Designing a minibinder against a winged helix-turn-helix regulator

The starting design was an 81-residue minibinder that laid its first and third helices against a winged helix-turn-helix transcriptional regulator from Nocardioides.

Target sequence: MIKVQNISLDPDTRRAWKGQDEVALSRKEFDLVHALITRAGDIVTRDELMRDVWHTSFWTSSKTIDVHLGWVRRKLGDDSRRPHLITTIRGKGLRFEKSEPAA

Starting binder: SSADDREYISEMLDKFEKEFAKIVFKFKKASKSSSKSEKKSELRKPLYELFKEMLEGAPPSVKDELRKIFKDEMDDFMKAQ

This is the structural model for those sequences.
Amino acid sequence: MIKVQNISLDPDTRRAWKGQDEVALSRKEFDLVHALITRAGDIVTRDELMRDVWHTSFWTSSKTIDVHLGWVRRKLGDDSRRPHLITTIRGKGLRFEKSEPAA
Amino acid sequence: SSADDREYISEMLDKFEKEFAKIVFKFKKASKSSSKSEKKSELRKPLYELFKEMLEGAPPSVKDELRKIFKDEMDDFMKAQ
Repeated sequence: MIKVQNISLDPDTRRAWKGQDEVALSRKEFDLVHALITRAGDIVTRDELMRDVWHTSFWTSSKTIDVHLGWVRRKLGDDSRRPHLITTIRGKGLRFEKSEPAA
Repeated sequence: SSADDREYISEMLDKFEKEFAKIVFKFKKASKSSSKSEKKSELRKPLYELFKEMLEGAPPSVKDELRKIFKDEMDDFMKAQ
């Protein structure tokens, strides 16, 4: 069981929760969140995400990441404009935040 | 339902990324051309054919969204070449 903020993932059962509420993630949505949350606090590059989740390394600006990130943010209640869970670091990658940003 | 549609799109994007990479790798391995314009032109047809093949099997409910995603992906890739 991996837990950061109020998000929990179980890699063995591929189940996810927001607080006590189970969230149904697709296979790629789960893999995307898992790749980020296991490296919480660190920037995970788009190239790393393509390798780890989609198993390809030829192109680092794939639309597939952005499509799945949008779905993940909606399911986890993250605001794409002012995210508290997954931050886009322009030109670098994505970061799962260890704690909510200070007000 | 939109949940089934998202799952279909997700699976198709997974397949697309793998096949896209195979085409690009095969072409770059085989091509000795130093002309960027010629290399771009040679990639366009096989990538477009992949795009059409994958759309052909798509349910009507997702076909337009997939078309947009694939077109944007191809355009961005070709611009970066």

Helix 1 made most of the contacts, running from the target's Trp71 past His68, Val67 and Thr64 to Phe58. Helix 3 lay alongside, touching the target's Trp59, Ser62, Lys63 and Val67. All structures were modelled, and whether a mutation strengthened, weakened or preserved binding was decided by computation rather than measurement. Each mutant was built on the running best and compared with it, and every mutation named is in the binder.

The first mutant was Phe20Met, in helix 1, where the phenylalanine had rested against the target's Phe58. This variant was predicted to gain affinity and became the running best. Methionine kept that contact, and the binder's Glu17 now also reached Phe58 while leaving the target's Met50. The binder's Asp14 lost its salt bridge to the target's Lys28. A flexible side chain may have settled here more easily than a rigid ring.

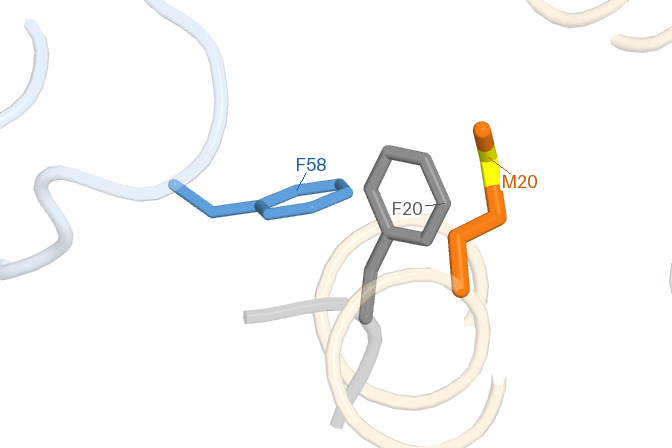
Phe20Met beside the target's Phe58, with the old side chain in gray, the new one in orange and target residues in blue. Throughout, dashed lines are the polar contacts of just the one model drawn; only those that persist from model to model count as bonds in the text.

Glu7Asp shortened a helix 1 residue that only grazed the target's Ser26. Grafting it onto the running best greatly loosened the predicted grip. Aspartate grazed Ser26 too, so the contacts did not explain the loss, although aspartate is generally less favorable in a helix than glutamate.

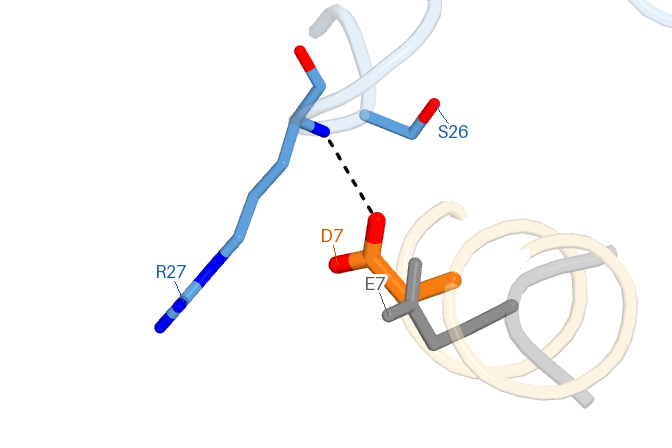
Glu7Asp with the target's Ser26 and Arg27.

Arg6Gln/Arg67Lys/Glu73His altered both helices. Arg6 had leaned on the target's Trp71, and Arg67 had no lasting target contact. Glu73 had packed against the target's Trp59, Ser62 and Lys63, hydrogen bonding to Ser62 and the Lys63 backbone. Applied to the running best, the set disfavored binding in the model. Gln6 stayed on Trp71 and Lys67 made no steady contact, while His73 turned to the target's Thr60 and Ser61. The binder's Glu17 also lost its bond to Ser62. Rearrangement along this loop may have been costly, but no single mutation could be blamed.

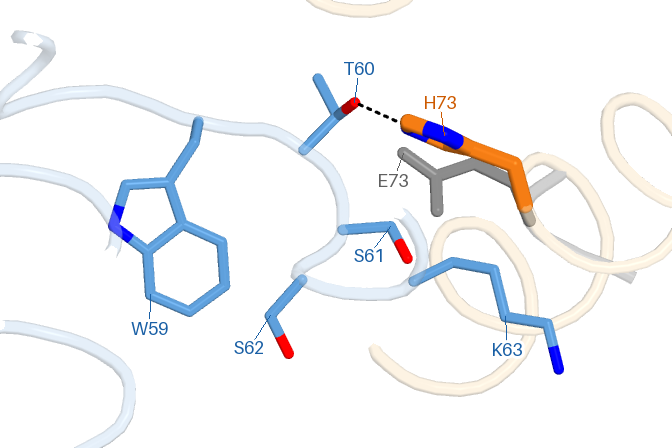
Glu73His with the target's residues Trp59 through Lys63.

Ile9Val trimmed a helix 1 side chain that lay on the target's Trp71. I'd call it a heavy loser for predicted binding. Valine still touched the ring, as the binder's Ser10 now did, but with one carbon fewer it probably fitted the broad aromatic surface less closely.

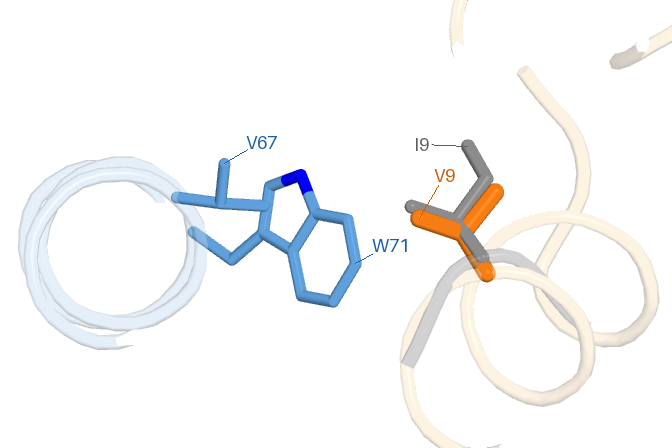
Ile9Val with the target's Val67 and Trp71.

Ile69Val made the same change in helix 3, where isoleucine packed against the target's Val67. The variant lost a great deal of computed affinity. Valine retained the contact, while the binder's Glu17 slipped off the target's Phe58. Looser hydrophobic packing was a plausible cause, though the contacts said little about why the loss was so large.

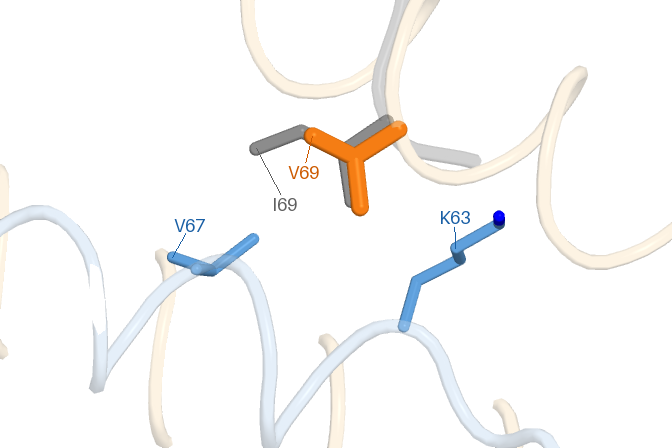
Ile69Val with the target's Lys63 and Val67.

Next came Ala3Val/Asp64Pro/Asp76Glu. Neither Ala3, at the start of helix 1, nor Asp64, in helix 3, had steadily touched the target. Asp76, also in helix 3, had packed on the target's Trp59 and formed a salt bridge with its Lys63. Grafting the set onto the running best improved the modelled grip, and all three were carried forward.

Val3 reached the target's Ala24 and Ser26, while Pro64 stayed clear of the interface. Glu76 packed against Trp59 and Lys63 without the salt bridge. The binder's Arg6 gained a salt bridge to the target's Glu29 and a hydrogen bond to the Ala24 backbone. Better anchoring of the start of helix 1 may have driven the gain, but the credit belonged to the set as a whole.

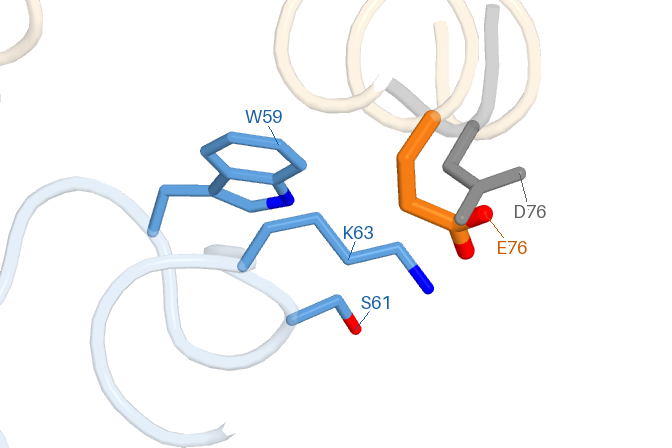
Asp76Glu with the target's Trp59, Ser61 and Lys63.

Arg6Gln was then tested alone. Besides its links to the target's Glu29 and Ala24, the arginine lay against Trp71 and the similarly charged Lys75. Applied to the running best, the mutation was predicted to disfavor binding strongly. Glutamine kept Trp71 and hydrogen bonded to Lys75, but gave up Glu29 and Ala24. The binder's Val3 also left Ala24, and its Glu7 stopped packing on the target's Arg27. Arginine's reach and charge apparently outweighed any repulsion from Lys75.

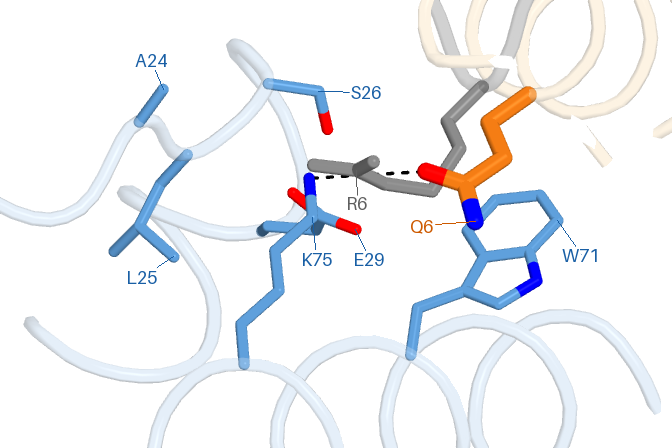
Arg6Gln with the target's Ala24, Glu29, Trp71 and Lys75.

Phe77Tyr added a hydroxyl to a helix 3 ring that sat against the target's Phe58 and Trp59. I'd call it neutral for predicted binding, and it was not kept. Tyrosine held both aromatic contacts, although the binder's Met20 lost touch with Trp59. The ring seemed to do the same job with or without the hydroxyl.

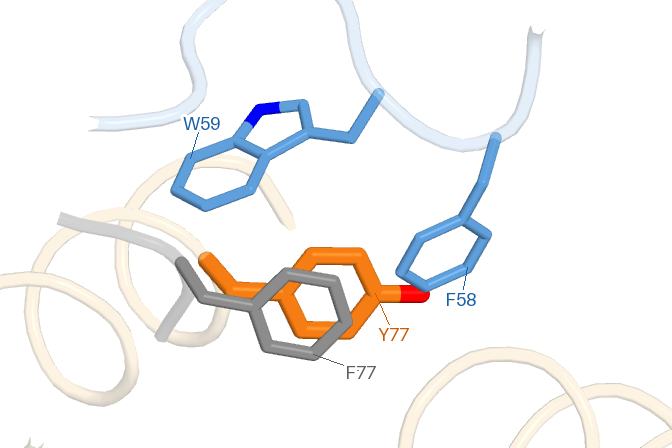
Phe77Tyr with the target's Phe58 and Trp59.

Ile9Ala cut the side chain on the target's Trp71 back to a methyl group. The variant suffered a large loss of predicted affinity. It could not be placed reliably on the target, so no new contacts could be read. As with valine, the likely problem was too little hydrophobic surface to cover the tryptophan.

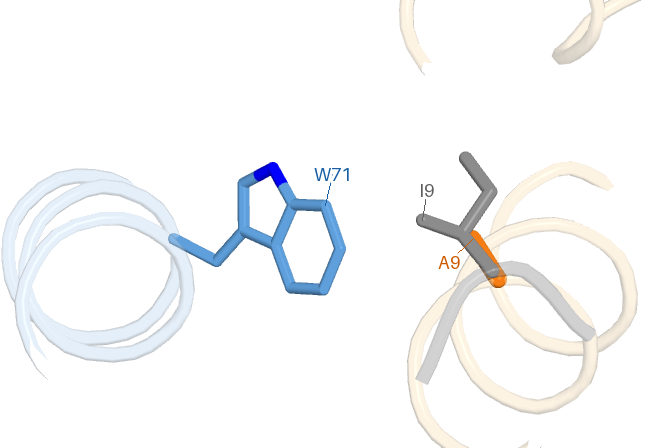
Ile9Ala with the target's Trp71.

Met20Gln put a polar group where methionine had touched the target's Phe58 and Trp59. Grafting it onto the running best left the computed grip about unchanged, and methionine stayed. Glutamine hydrogen bonded to the target's Thr60, and the binder's Glu17 found the backbone of Thr60 and Ser61, while some packing elsewhere was lost. Polar bonds may have offset that packing, suggesting that position 20 suited a flexible side chain of either character.

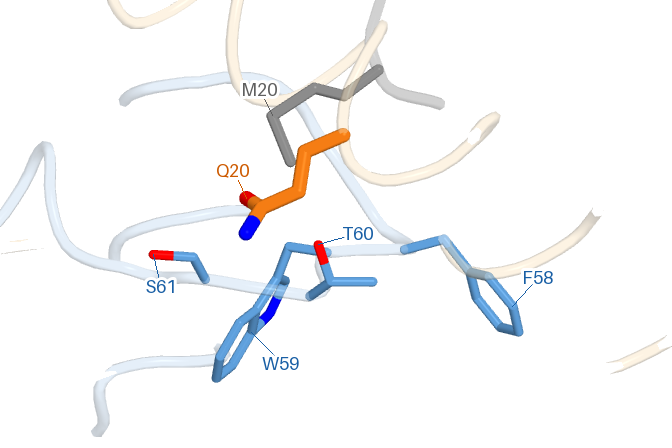
Met20Gln with the target's Phe58, Trp59, Thr60 and Ser61.

Ile9Val was tried again on the updated running best, where isoleucine still rested on the target's Trp71. It strongly disfavored binding in the prediction. This time no dependable binding arrangement emerged, so the additions carried forward evidently could not make up for the smaller side chain.

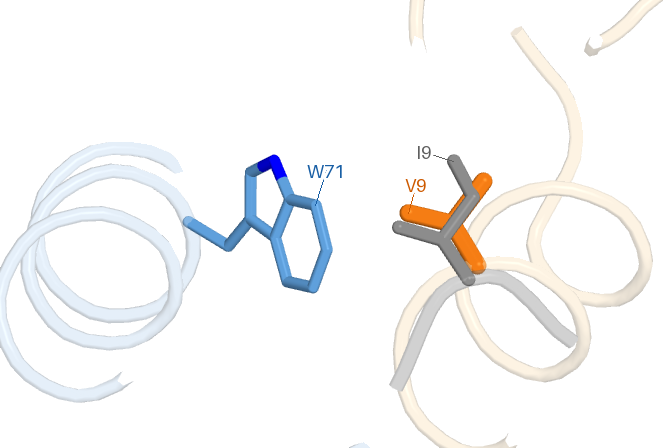
Ile9Val with the target's Trp71.

In Val3Thr/Ala21Ser/Glu65Asp, Val3 had touched the target's Ala24 and Ser26, Ala21 had touched its Phe58, and Glu65, in helix 3, had just brushed its Trp71. I'd call the combination a major loser for modelled binding. The binder's position on the target became uncertain. Making small hydrophobic contacts polar may have hurt, as may weakening the helices, but the effects could not be separated.

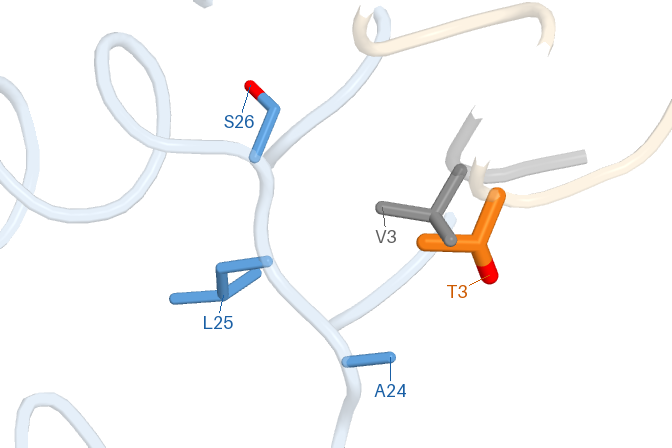
Val3Thr with the target's Ala24, Leu25 and Ser26.

Glu73Ser shortened the helix 3 residue that packed on the target's Trp59 and hydrogen bonded to Ser62 and the Lys63 backbone. The variant gained predicted affinity and became the running best. Serine simply rested against Lys63, while the binder's Glu17 packed on Ser62 and took over the backbone bond. The binder's Met20 left Trp59, and its Ala21 and Val24 left Phe58. The two glutamates may have been competing for one polar site, which a small residue at 73 opened to Glu17 as the bulkier histidine had not.

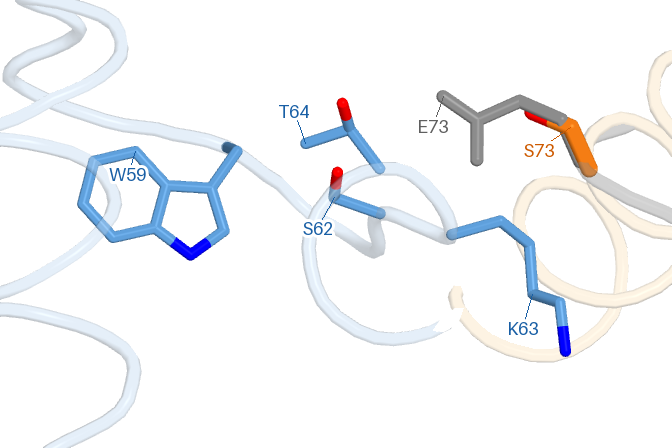
Glu73Ser with the target's Trp59, Ser62, Lys63 and Thr64.

Arg6Gln returned in this background, with the arginine still bonded to the target's Glu29 and Ala24 backbone and packed on Trp71. Grafting it onto the running best loosened the predicted grip, though less severely than before. Glutamine again kept Trp71 and bonded to the target's Lys75, which apparently could not replace the lost salt bridge and backbone bond.

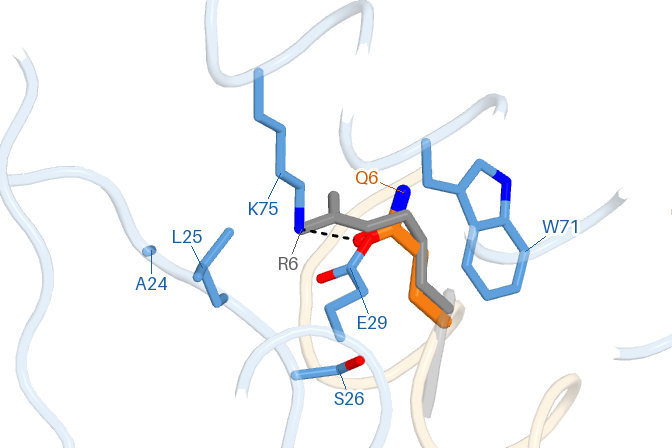
Arg6Gln with the target's Ala24, Glu29, Trp71 and Lys75.

Ile9Phe offered the target's Trp71 an aromatic partner in place of isoleucine. Applied to the running best, it was computed to disfavor binding heavily. Phenylalanine did meet the tryptophan, but the binder's Ile69 came away from the target's Val67. Since both smaller and larger side chains had fared badly, this site probably demanded a particular shape as well as hydrophobicity.

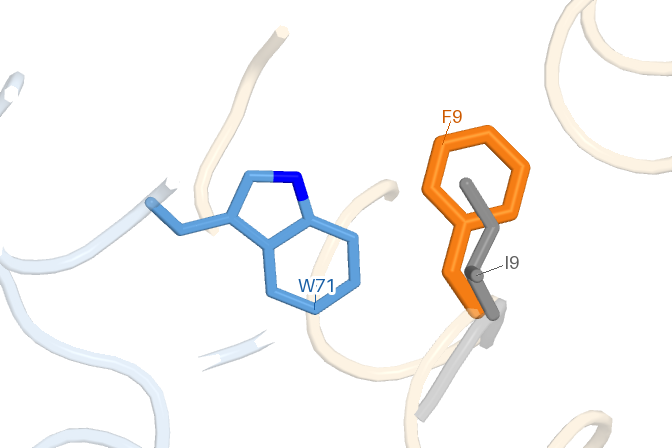
Ile9Phe with the target's Trp71.

Leu13Ser/Glu17His/Ile69Tyr changed the middle of the interface. Leu13 had packed on the target's Thr64 and Val67, Glu17 had bonded to its Ser62 and Lys63 backbone, and Ile69 had also packed on Val67. I'd call this mutant a loser for predicted binding. The binder shifted, with Ser13 bonding to the target's Trp54, and His17 and Tyr69 both bonding to its Thr64. The binder's Arg6 lost its bond to Ala24 and its packing on Glu29. The new polar contacts probably did not repay these losses and the uncovering of Val67, though no mutation was isolated.

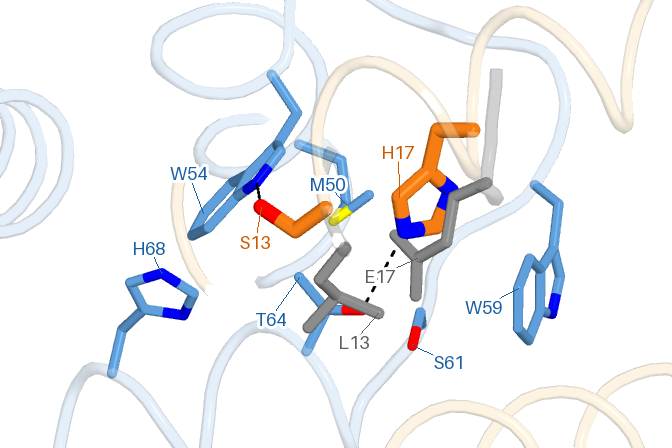
Glu17His and Leu13Ser, with the old binder laid onto the new pose, among the target's Met50, Trp54, Trp59 and Thr64.

Ile9Lys/Ser10Phe/Glu17Arg replaced the helix 1 residues that had, respectively, packed on the target's Trp71, hydrogen bonded to His68, and engaged Ser62 and the Lys63 backbone. The variant lost much of its expected affinity and had no trustworthy placement. Any of the changes could have contributed: lysine put charge at a hydrophobic site, phenylalanine replaced a hydroxyl with bulk, and an arginine side chain cannot accept hydrogen bonds as glutamate does.

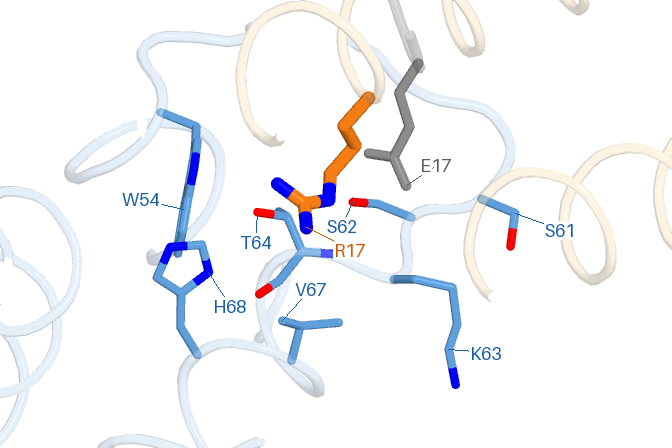
Glu17Arg, with the variant laid onto the earlier design's pose, near the target's Ser62, Lys63 and Thr64.

Glu7Ile/Ser10Asn/Leu13Tyr also lay along helix 1. By now Glu7 packed on the target's Ser26 and held Arg27 through a salt bridge and a backbone hydrogen bond. Ser10 bonded to the target's His68, and Leu13 covered its Thr64 and Val67. Grafting the set onto the running best sharply loosened the modelled grip, leaving the complex poorly defined. Loss of the charge pair, crowding by the larger residues, or both might have been responsible.

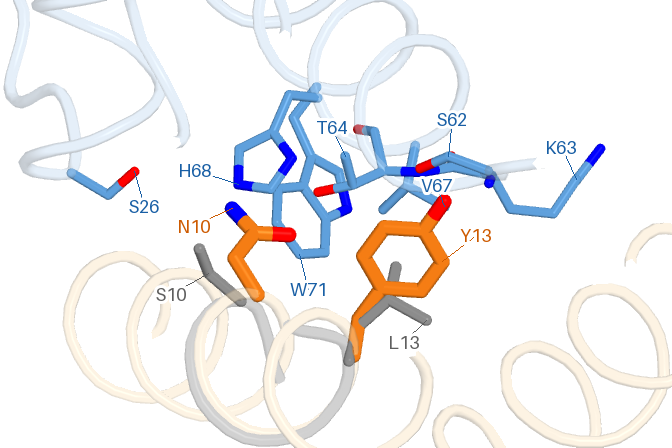
Leu13Tyr and Ser10Asn, with the variant laid onto the earlier design's pose, near the target's Thr64, Val67 and His68.

Arg6Glu/Glu11Ser/Glu17Lys changed charges along helix 1. Arg6 had paired with the target's Glu29, Glu11 had paired with its Arg27, and Glu17 had bonded to its Ser62 and Lys63 backbone. Applied to the running best, the set was predicted to disfavor binding greatly, and no credible docked structure resulted. In the earlier pose, Glu6 would face Glu29 and Lys17 would sit near Lys63, so repulsion may have compounded the lost bonds. The individual shares remained unknown.

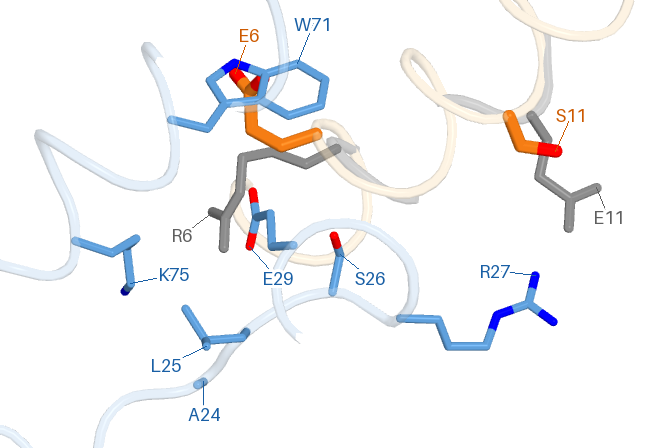
Arg6Glu and Glu11Ser, with the variant laid onto the earlier design's pose, near the target's Arg27, Glu29, Trp71 and Lys75.

The best design overall carried Ala3Val/Phe20Met/Asp64Pro/Glu73Ser/Asp76Glu. It was predicted to bind far better than the starting design, with a confidently modelled interface.

Final binder: SSVDDREYISEMLDKFEKEMAKIVFKFKKASKSSSKSEKKSELRKPLYELFKEMLEGAPPSVKPELRKIFKDSMDEFMKAQ

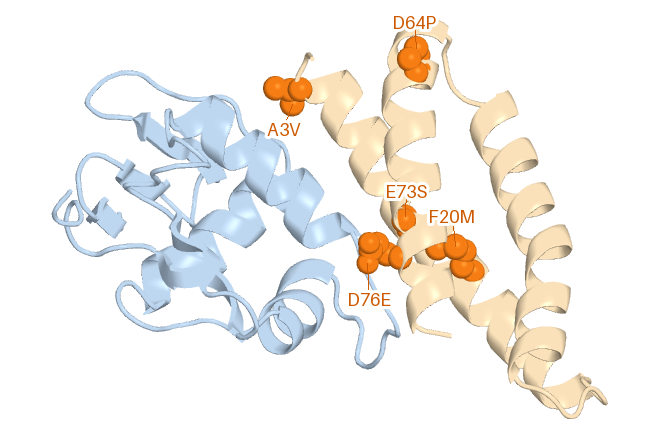
The final complex, with the target in pale blue, the binder in pale orange and side chains that differ from the start as orange spheres.

Taken together, the predictions favored a closely fitted aliphatic center: the binder's Ile9 on the target's Trp71, with Leu13 and Ile69 on its Val67. They also favored complementary polar groups along helix 1. The binder's Arg6 reached the target's Glu29 and Ala24 backbone, Glu7 and Glu11 paired with Arg27, Ser10 bonded to His68, and Glu17 engaged Ser62 and the Lys63 backbone, with a small serine at binder position 73 leaving it room. The evidence was firmest for binder positions 6, 7, 9, 69 and 73, which were changed singly, whereas positions 3, 10, 11, 13, 17 and 76 were changed only in combinations.

Near the target's Phe58 and Trp59 the predictions were more forgiving, accepting methionine or glutamine at binder position 20 and phenylalanine or tyrosine at 77. What they argued against was resizing Ile9, shortening Ile69 or Glu7, removing the charge of Arg6, and mutating several of the interface residues of helix 1 at once.